Student: The target is a luciferase domain-containing protein from Actinomycetes, with this sequence: MSKSLRDALAGLDGVVEARSAFKDETAYWVNGKEIAHFEGERAIDIRLTRAGIRDRRQELRADPRVRLRPTASDWLTVEFAAADEEFVVALVEAAAAVHRAPTGTIAEPPPTGSDLARRRRFH

The starting nanobody, numbered sequentially rather than by an antibody scheme, is: QVQLVETGGGLVQAGGSLRLSCAASGNIFIIFHMGWFRQAPGKQRELVAAINRLGKINYADSVKGRFTISRDNTKGSVYLQMNSLKPEDTAVYYCAADKSLLPSTNYDYWGRGTQVTVSS

Predicted starting complex, target first:
Amino acid sequence: MSKSLRDALAGLDGVVEARSAFKDETAYWVNGKEIAHFEGERAIDIRLTRAGIRDRRQELRADPRVRLRPTASDWLTVEFAAADEEFVVALVEAAAAVHRAPTGTIAEPPPTGSDLARRRRFH
Amino acid sequence: QVQLVETGGGLVQAGGSLRLSCAASGNIFIIFHMGWFRQAPGKQRELVAAINRLGKINYADSVKGRFTISRDNTKGSVYLQMNSLKPEDTAVYYCAADKSLLPSTNYDYWGRGTQVTVSS
Repeated sequence: MSKSLRDALAGLDGVVEARSAFKDETAYWVNGKEIAHFEGERAIDIRLTRAGIRDRRQELRADPRVRLRPTASDWLTVEFAAADEEFVVALVEAAAAVHRAPTGTIAEPPPTGSDLARRRRFH
Repeated sequence: QVQLVETGGGLVQAGGSLRLSCAASGNIFIIFHMGWFRQAPGKQRELVAAINRLGKINYADSVKGRFTISRDNTKGSVYLQMNSLKPEDTAVYYCAADKSLLPSTNYDYWGRGTQVTVSS
């Protein structure tokens, strides 16, 4: 597990590290939305959105590290080695950019407690 | 669609300074790389400076130490501070923006350009 990758993701503007709505582990949140969480040590799910995936479709389909869902989804998976960590940070930043609150507004915090339990769902 | 508008070009004496600005409009949050290219008469267009959303910067060797690129992700703007200008810096300067997460010299979107002329 790369501590430098986790630090880089947590350091992105507007990103808050908190409990995942999908797994019993930490995740990365922007403006009240979960945008990324690890799937073990070598994979990460990233919420780029349907539109964001469509906008980069050819690039994403061509990259062997990227696994797209068989049906339309907000999420994709990146399987990565240490050499791919800059790519992971870049893709999480692209996802964060889509979710950030407008300039001058207060971002929503990650949910906690019963609010978090109510949000748990398959993705 | 992304539209790019350059400002700040003009005539300046050698040794002087200029600051170029570029404003992006439209679907600006898909832009990952922004940069400045230039083309002098009879020459191929060349990269001057590029910056990505994470602040990673690349300069052409010919401008390193004299030019500074900066970016405001919230405004969707990119800037080029050009100091210690030389006659060989004379060119049309283009703002460009690209969606790809990987570095490229073939950017998706281009401005119309602004003339920079450096006199002796």

Tutor: Every structure and change in binding described here is predicted, not measured.

Student: What happens with I30M in CDR1 and L101V in CDR3?

Tutor: Predicted binding is sharply reduced. In the parent sequence, the binder's Ile30 makes a backbone hydrogen bond to the target's Arg56. Its Leu101 makes one to the target's Glu59 and rests against Glu59 and Leu91. The variant cannot be placed reliably, so its contacts are unknown and neither mutation can be singled out.

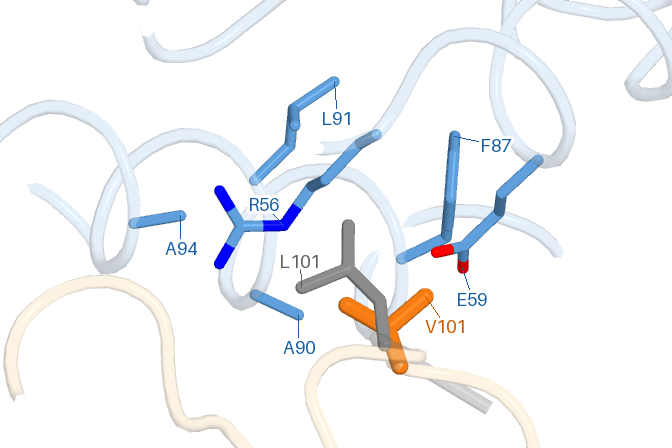
L101V laid onto the earlier design's pose near target Arg56, Glu59, Phe87 and Leu91, with the old side chain gray, the new one orange and target residues blue. In every panel, a dashed line is a polar contact in that particular model; some don't hold up in repeat predictions, and the text doesn't count them.

Student: How about L54I in CDR2 with L101R?

Tutor: This pair underperforms badly in silico, again without a dependable pose. The binder's Leu54 normally lies against the target's Val89, Ala90 and Glu93. Isoleucine keeps its hydrophobic character, whereas arginine at 101 would bring a charge toward the target's Leu91. That makes L101R the likelier cause, though it is only an inference.

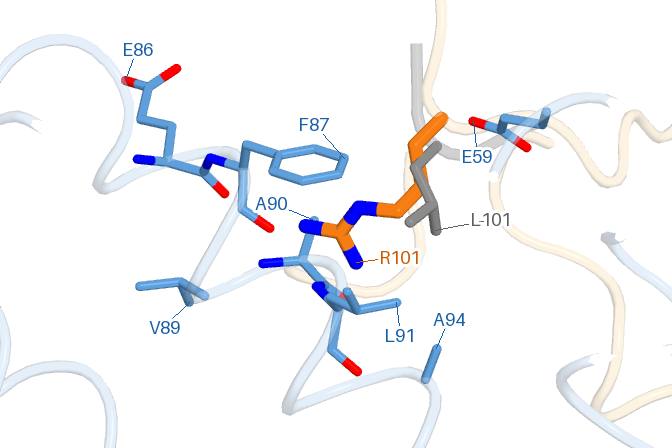
L101R laid onto the earlier design's pose, with target Glu59, Phe87, Ala90 and Leu91.

Student: And I30V with F32T, both in CDR1?

Tutor: Together they are predicted to diminish binding greatly, and no trustworthy pose emerges. Both side chains shrink, and threonine replaces the aromatic ring that covers the target's Ala90. Losing that nonpolar cover could matter, but the two effects can't be separated.

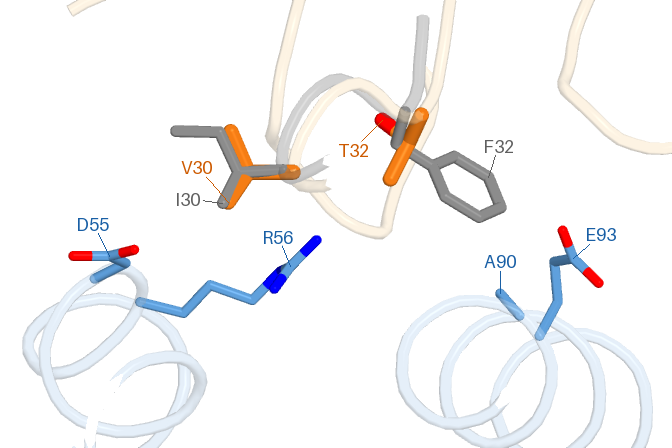
I30V and F32T, with target Asp55, Arg56, Ala90 and Glu93.

Student: What does L101E do alone?

Tutor: Predicted binding falls steeply. The pose is uncertain, but the parent sequence suggests a reason: a carboxylate here would sit beside the target's acidic Glu59 and hydrophobic Leu91, suiting neither. This position seems to need a nonpolar side chain.

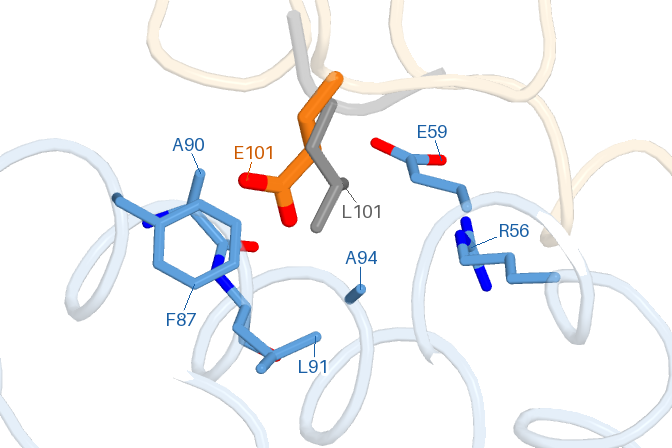
L101E laid onto the earlier design's pose, with target Arg56, Glu59, Phe87 and Leu91.

Student: What about its neighbor, with L102I?

Tutor: Predicted binding is essentially unchanged. Leucine and isoleucine both just graze the target's Glu59, so moving the branch probably has little to disturb. The starting design remains the parent sequence.

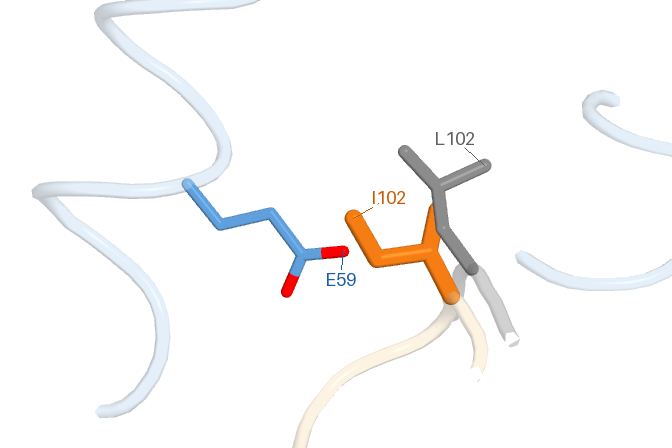
L102I, with target Glu59.

Student: How does F29P fare in CDR1?

Tutor: It is predicted to boost binding. The binder's Phe29 only brushes the target's Ala97 and Val98, while proline settles against Ala97. That closer fit may explain the gain, and proline could also stiffen the loop. This variant becomes the parent sequence.

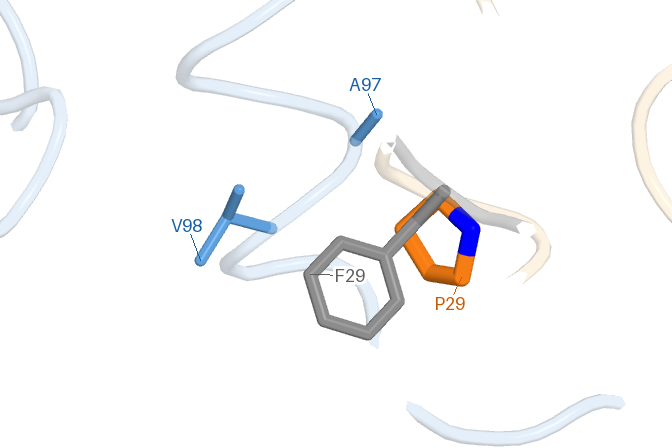
F29P, with target Ala97 and Val98.

Student: What comes of P29S together with L101I?

Tutor: The variant outperforms in silico, and both mutations are carried forward. The binder's residue 29 trades the target's Ala97 for Val98. Ile101 keeps leucine's contacts with the target's Arg56, Glu59 and Leu91, including the backbone hydrogen bond, and adds Phe87 and Ala90.

Elsewhere, the binder's Phe32, Arg53 and Leu102 gain contact with the target's Ala94, Ala97 and Phe87, respectively. Hydrogen bonds from the binder's Lys99 to the target's Asp55 backbone and from its Ser100 to Glu59 disappear. Broader nonpolar packing plausibly outweighs those losses, though neither mutation can take the credit alone.

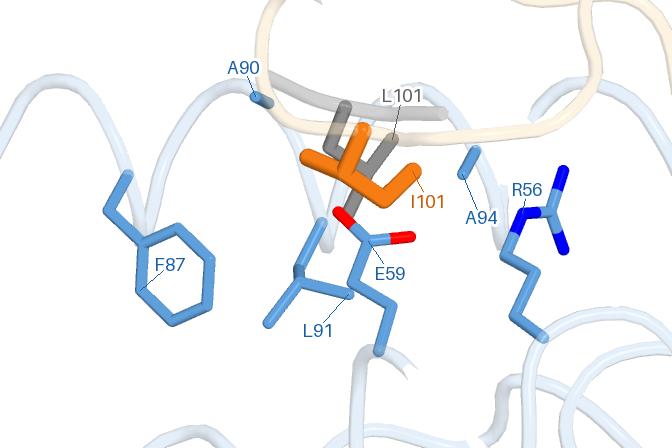
L101I, with target Arg56, Glu59, Phe87, Ala90 and Leu91.

Student: Suppose I30M is paired with K56H in CDR2?

Tutor: Predicted binding is much reduced. Met30 retains the backbone hydrogen bond to the target's Arg56, but its packing shifts from that residue to Asp55. The binder's Lys56 has a salt bridge with the target's Glu86, which the shorter, mostly neutral histidine hardly reaches. The lost charge pair is a plausible cause, but methionine may contribute too.

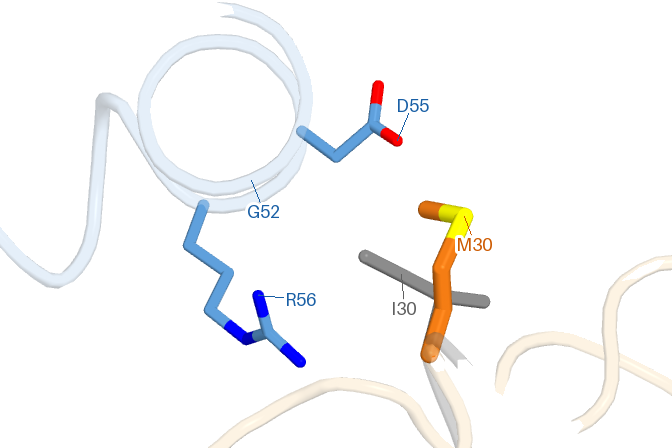
I30M, with target Gly52, Asp55 and Arg56.

Student: And S100T with I101S?

Tutor: That combination is predicted to diminish binding severely, leaving no credible pose. The binder's Ser100 has only a glancing contact with the target's Glu59, whereas Ile101 nestles against Phe87, Ala90 and Leu91. A small polar serine would probably leave that hydrophobic patch unfilled, although threonine's share is unknown.

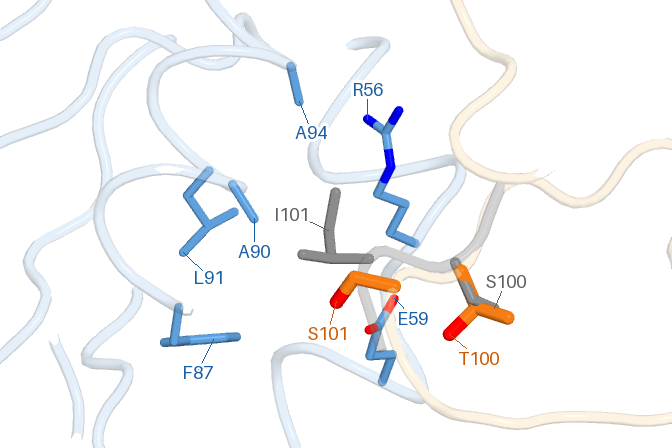
I101S and S100T laid onto the earlier design's pose, with target Glu59, Phe87, Ala90 and Leu91.

Student: What is the effect of R53V in CDR2?

Tutor: It underperforms by a wide margin in silico. The binder's Arg53 lies along the target's Glu93 and Ala97 and forms a salt bridge with Glu93. Valine still touches Glu93 but loses the bridge and Ala97. The binder's Ile101 also loses the target's Leu91, while its Leu102 gains packing with Glu59. Arginine's reach and charge appear to be worth its unfavorable closeness to the target's Arg100.

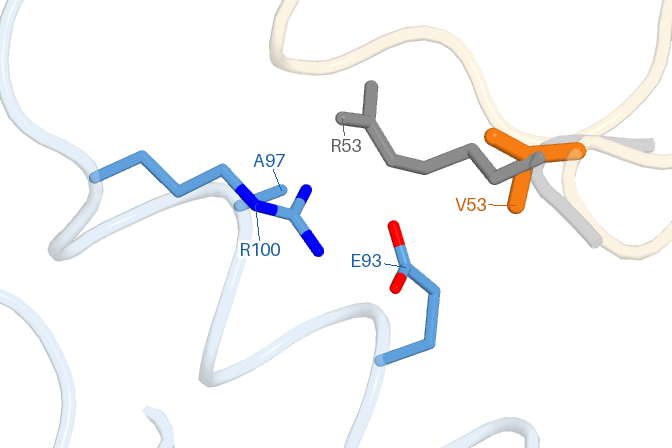
R53V, with target Glu93, Ala97 and Arg100.

Student: How does S100K do in CDR3?

Tutor: Predicted binding is improved, making this the new parent sequence. Where serine scarcely meets the target's Glu59, the longer lysine lies against it. The binder's Lys56 also adds packing with the target's Glu86. A positive charge near Glu59 may help, although the model shows no salt bridge between them.

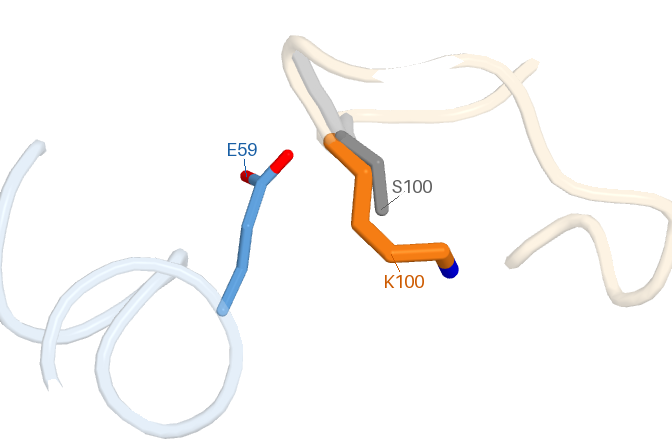
S100K, with target Glu59.

Student: What about L54F?

Tutor: Predicted binding drops drastically, and the variant has no reliable pose. The binder's Leu54 fits against the target helix at Val89, Ala90 and Glu93. Phenylalanine is hydrophobic too, so its larger, rigid ring is presumably the wrong shape for that spot.

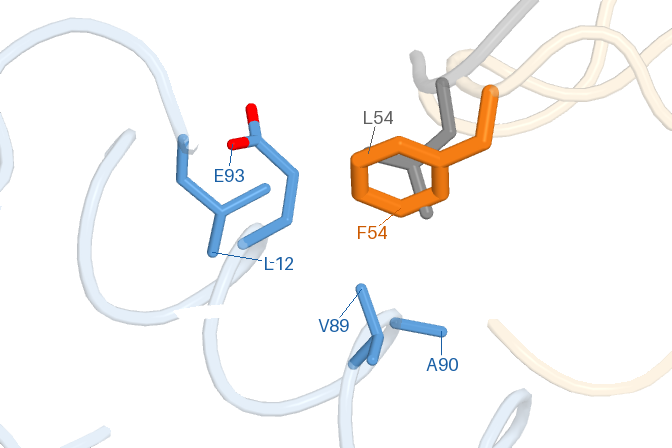
L54F, with target Leu12, Val89, Ala90 and Glu93.

Student: And F32W?

Tutor: It underperforms in silico, though less severely. Tryptophan keeps phenylalanine's contacts with the target's Ala90 and Ala94 and adds Glu93. However, the binder's Arg53, Lys56 and Lys100 lose their packing with the target's Glu93, Glu86 and Glu59, respectively. The bigger ring seems to gain local contact by unsettling the rest of the interface.

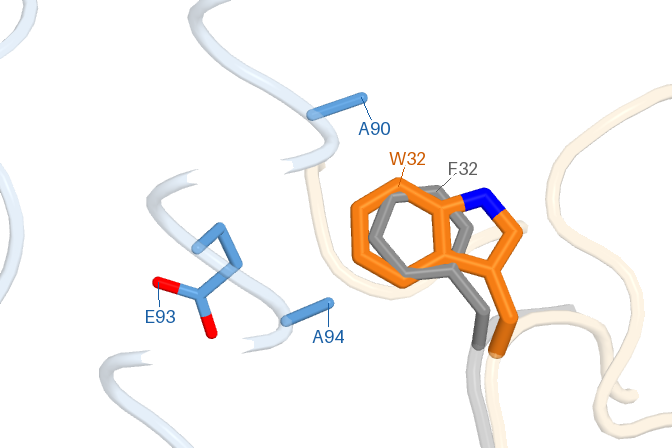
F32W, with target Ala90, Glu93 and Ala94.

Student: What does S29Q change?

Tutor: Predicted binding stays about level. Glutamine meets the target's Val98 just as serine does, and its extra length finds no new partner. The parent sequence keeps serine.

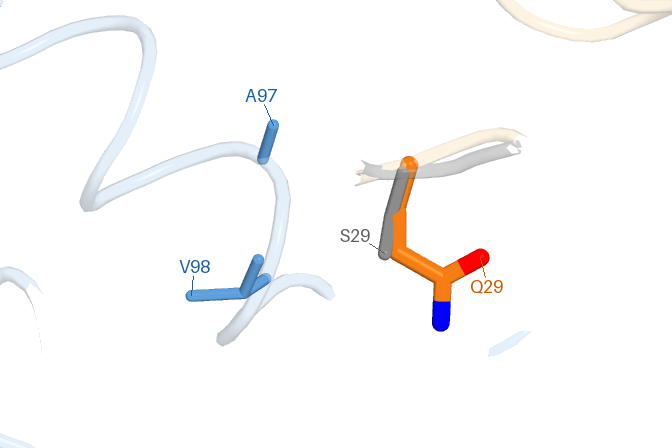
S29Q, with target Ala97 and Val98.

Student: How does L54S turn out?

Tutor: It is predicted to diminish binding substantially. Serine gives up the target's Val89 and Ala90 and only skims Glu93. Farther away, the binder's Ser29, Lys100 and Ile101 lose contact with the target's Val98, Glu59 and Phe87, respectively. Leu54 may therefore help seat the whole nanobody, a job for which serine looks too small and polar.

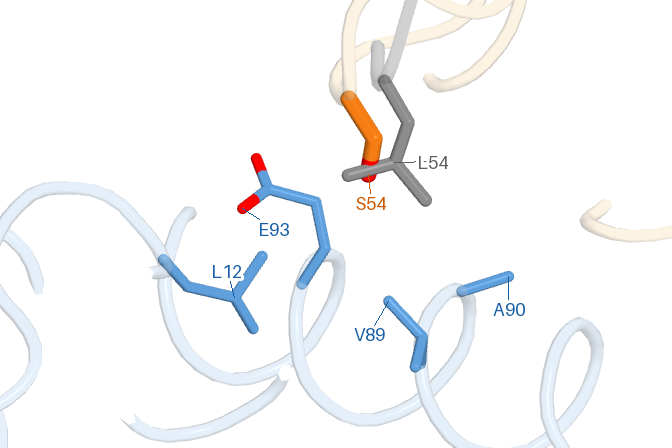
L54S, with target Leu12, Val89, Ala90 and Glu93.

Student: What happens with K100W and L102Y?

Tutor: Predicted binding is greatly reduced. Residue 100 leaves the target's Glu59 for Leu48, Arg56, Leu60 and Leu91. Tyr102 keeps leucine's contact with the target's Phe87, lies against Glu59 and Asp63, and hydrogen-bonds to Asp63, but the backbone bond to Glu59 is gone.

CDR1 suffers too: Ser29 and Phe32 lose the target's Val98 and Ala94, and Ile30 loses its backbone bond to Arg56. The binder's Lys99 also comes close to that like-charged arginine. The two rings together probably shift the binder at a cost their new contacts cannot repay.

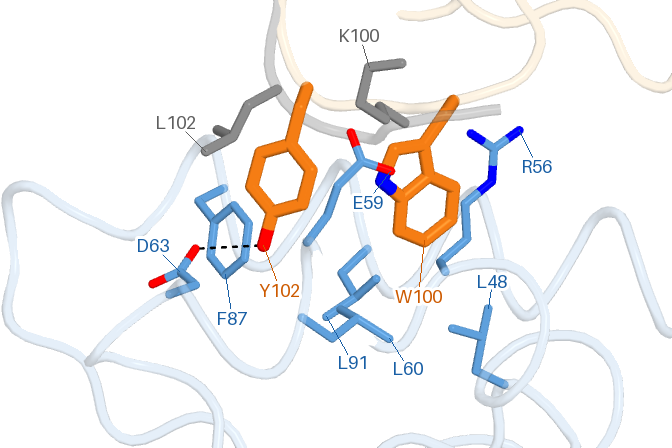
L102Y and K100W, with target Leu48, Arg56, Glu59, Leu60, Asp63, Phe87 and Leu91.

Student: And I30S with L54I?

Tutor: Predicted binding is roughly unchanged, so the parent sequence stands. Ser30 stops packing against the target's Arg56 but keeps the backbone hydrogen bond, and Ile54 touches the same residues as leucine. The binder's Lys99 gains a salt bridge with the target's Asp55, while its Ser29 loses Val98. Isoleucine's apparent fit here supports suspecting arginine in the L54I and L101R variant, although that had a different parent sequence.

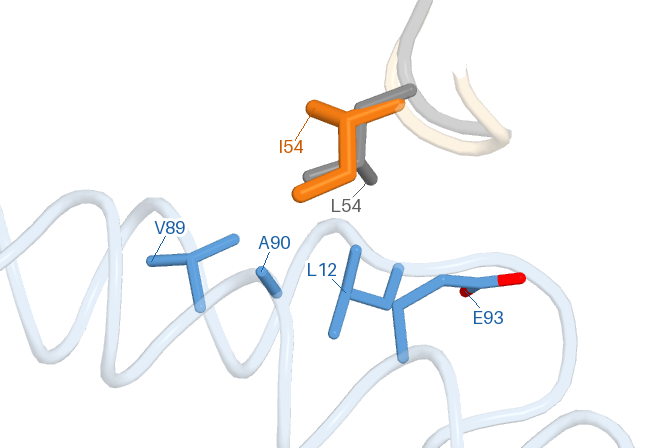
L54I, with target Leu12, Val89, Ala90 and Glu93.

Student: Which design is best overall?

Tutor: The one carrying F29S, S100K and L101I relative to the start. It far outperforms the starting design in silico, and its interface is predicted with confidence. Its sequence is: QVQLVETGGGLVQAGGSLRLSCAASGNISIIFHMGWFRQAPGKQRELVAAINRLGKINYADSVKGRFTISRDNTKGSVYLQMNSLKPEDTAVYYCAADKKILPSTNYDYWGRGTQVTVSS

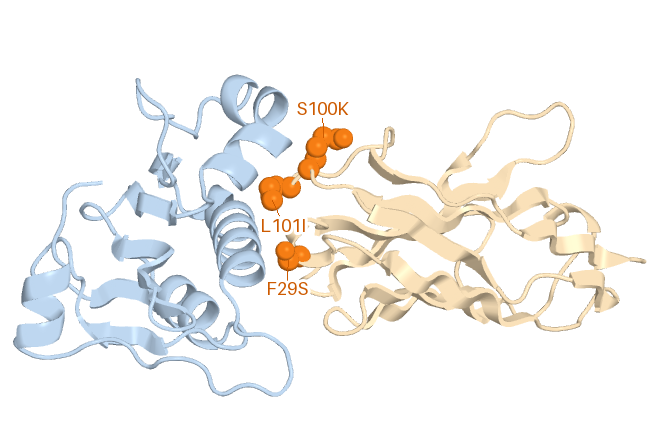
The whole final complex, with the target pale blue, the binder pale orange and the side chains that differ from the start as orange spheres.

Student: So what does this target want from a binder?

Tutor: The predictions favor well-fitted nonpolar side chains against the target helix that carries Phe87, Val89, Ala90, Leu91 and Ala94. On the binder, that means isoleucine or leucine at 101, leucine or apparently isoleucine at 54, and phenylalanine at 32.

Around that core, they favor long, positive side chains facing the target's glutamates: Arg53 bridging to Glu93, Lys100 lying against Glu59, and probably Lys56 bridging to Glu86. Backbone hydrogen bonds complete the modelled interface, linking binder residues 30 and 99 to the target's Arg56, and 101 and 102 to its Glu59. There is some freedom at binder position 29, where glutamine matches serine, and probably at 30, where serine is tolerated alongside L54I.

The predictions argue against glutamate at binder position 101, and probably other charged or small residues there. They also disfavor serine or phenylalanine at 54, valine at 53, tryptophan at 32, and large aromatic rings at 100 and 102 together. A new contact appears to pay off only when the binder stays well seated everywhere else.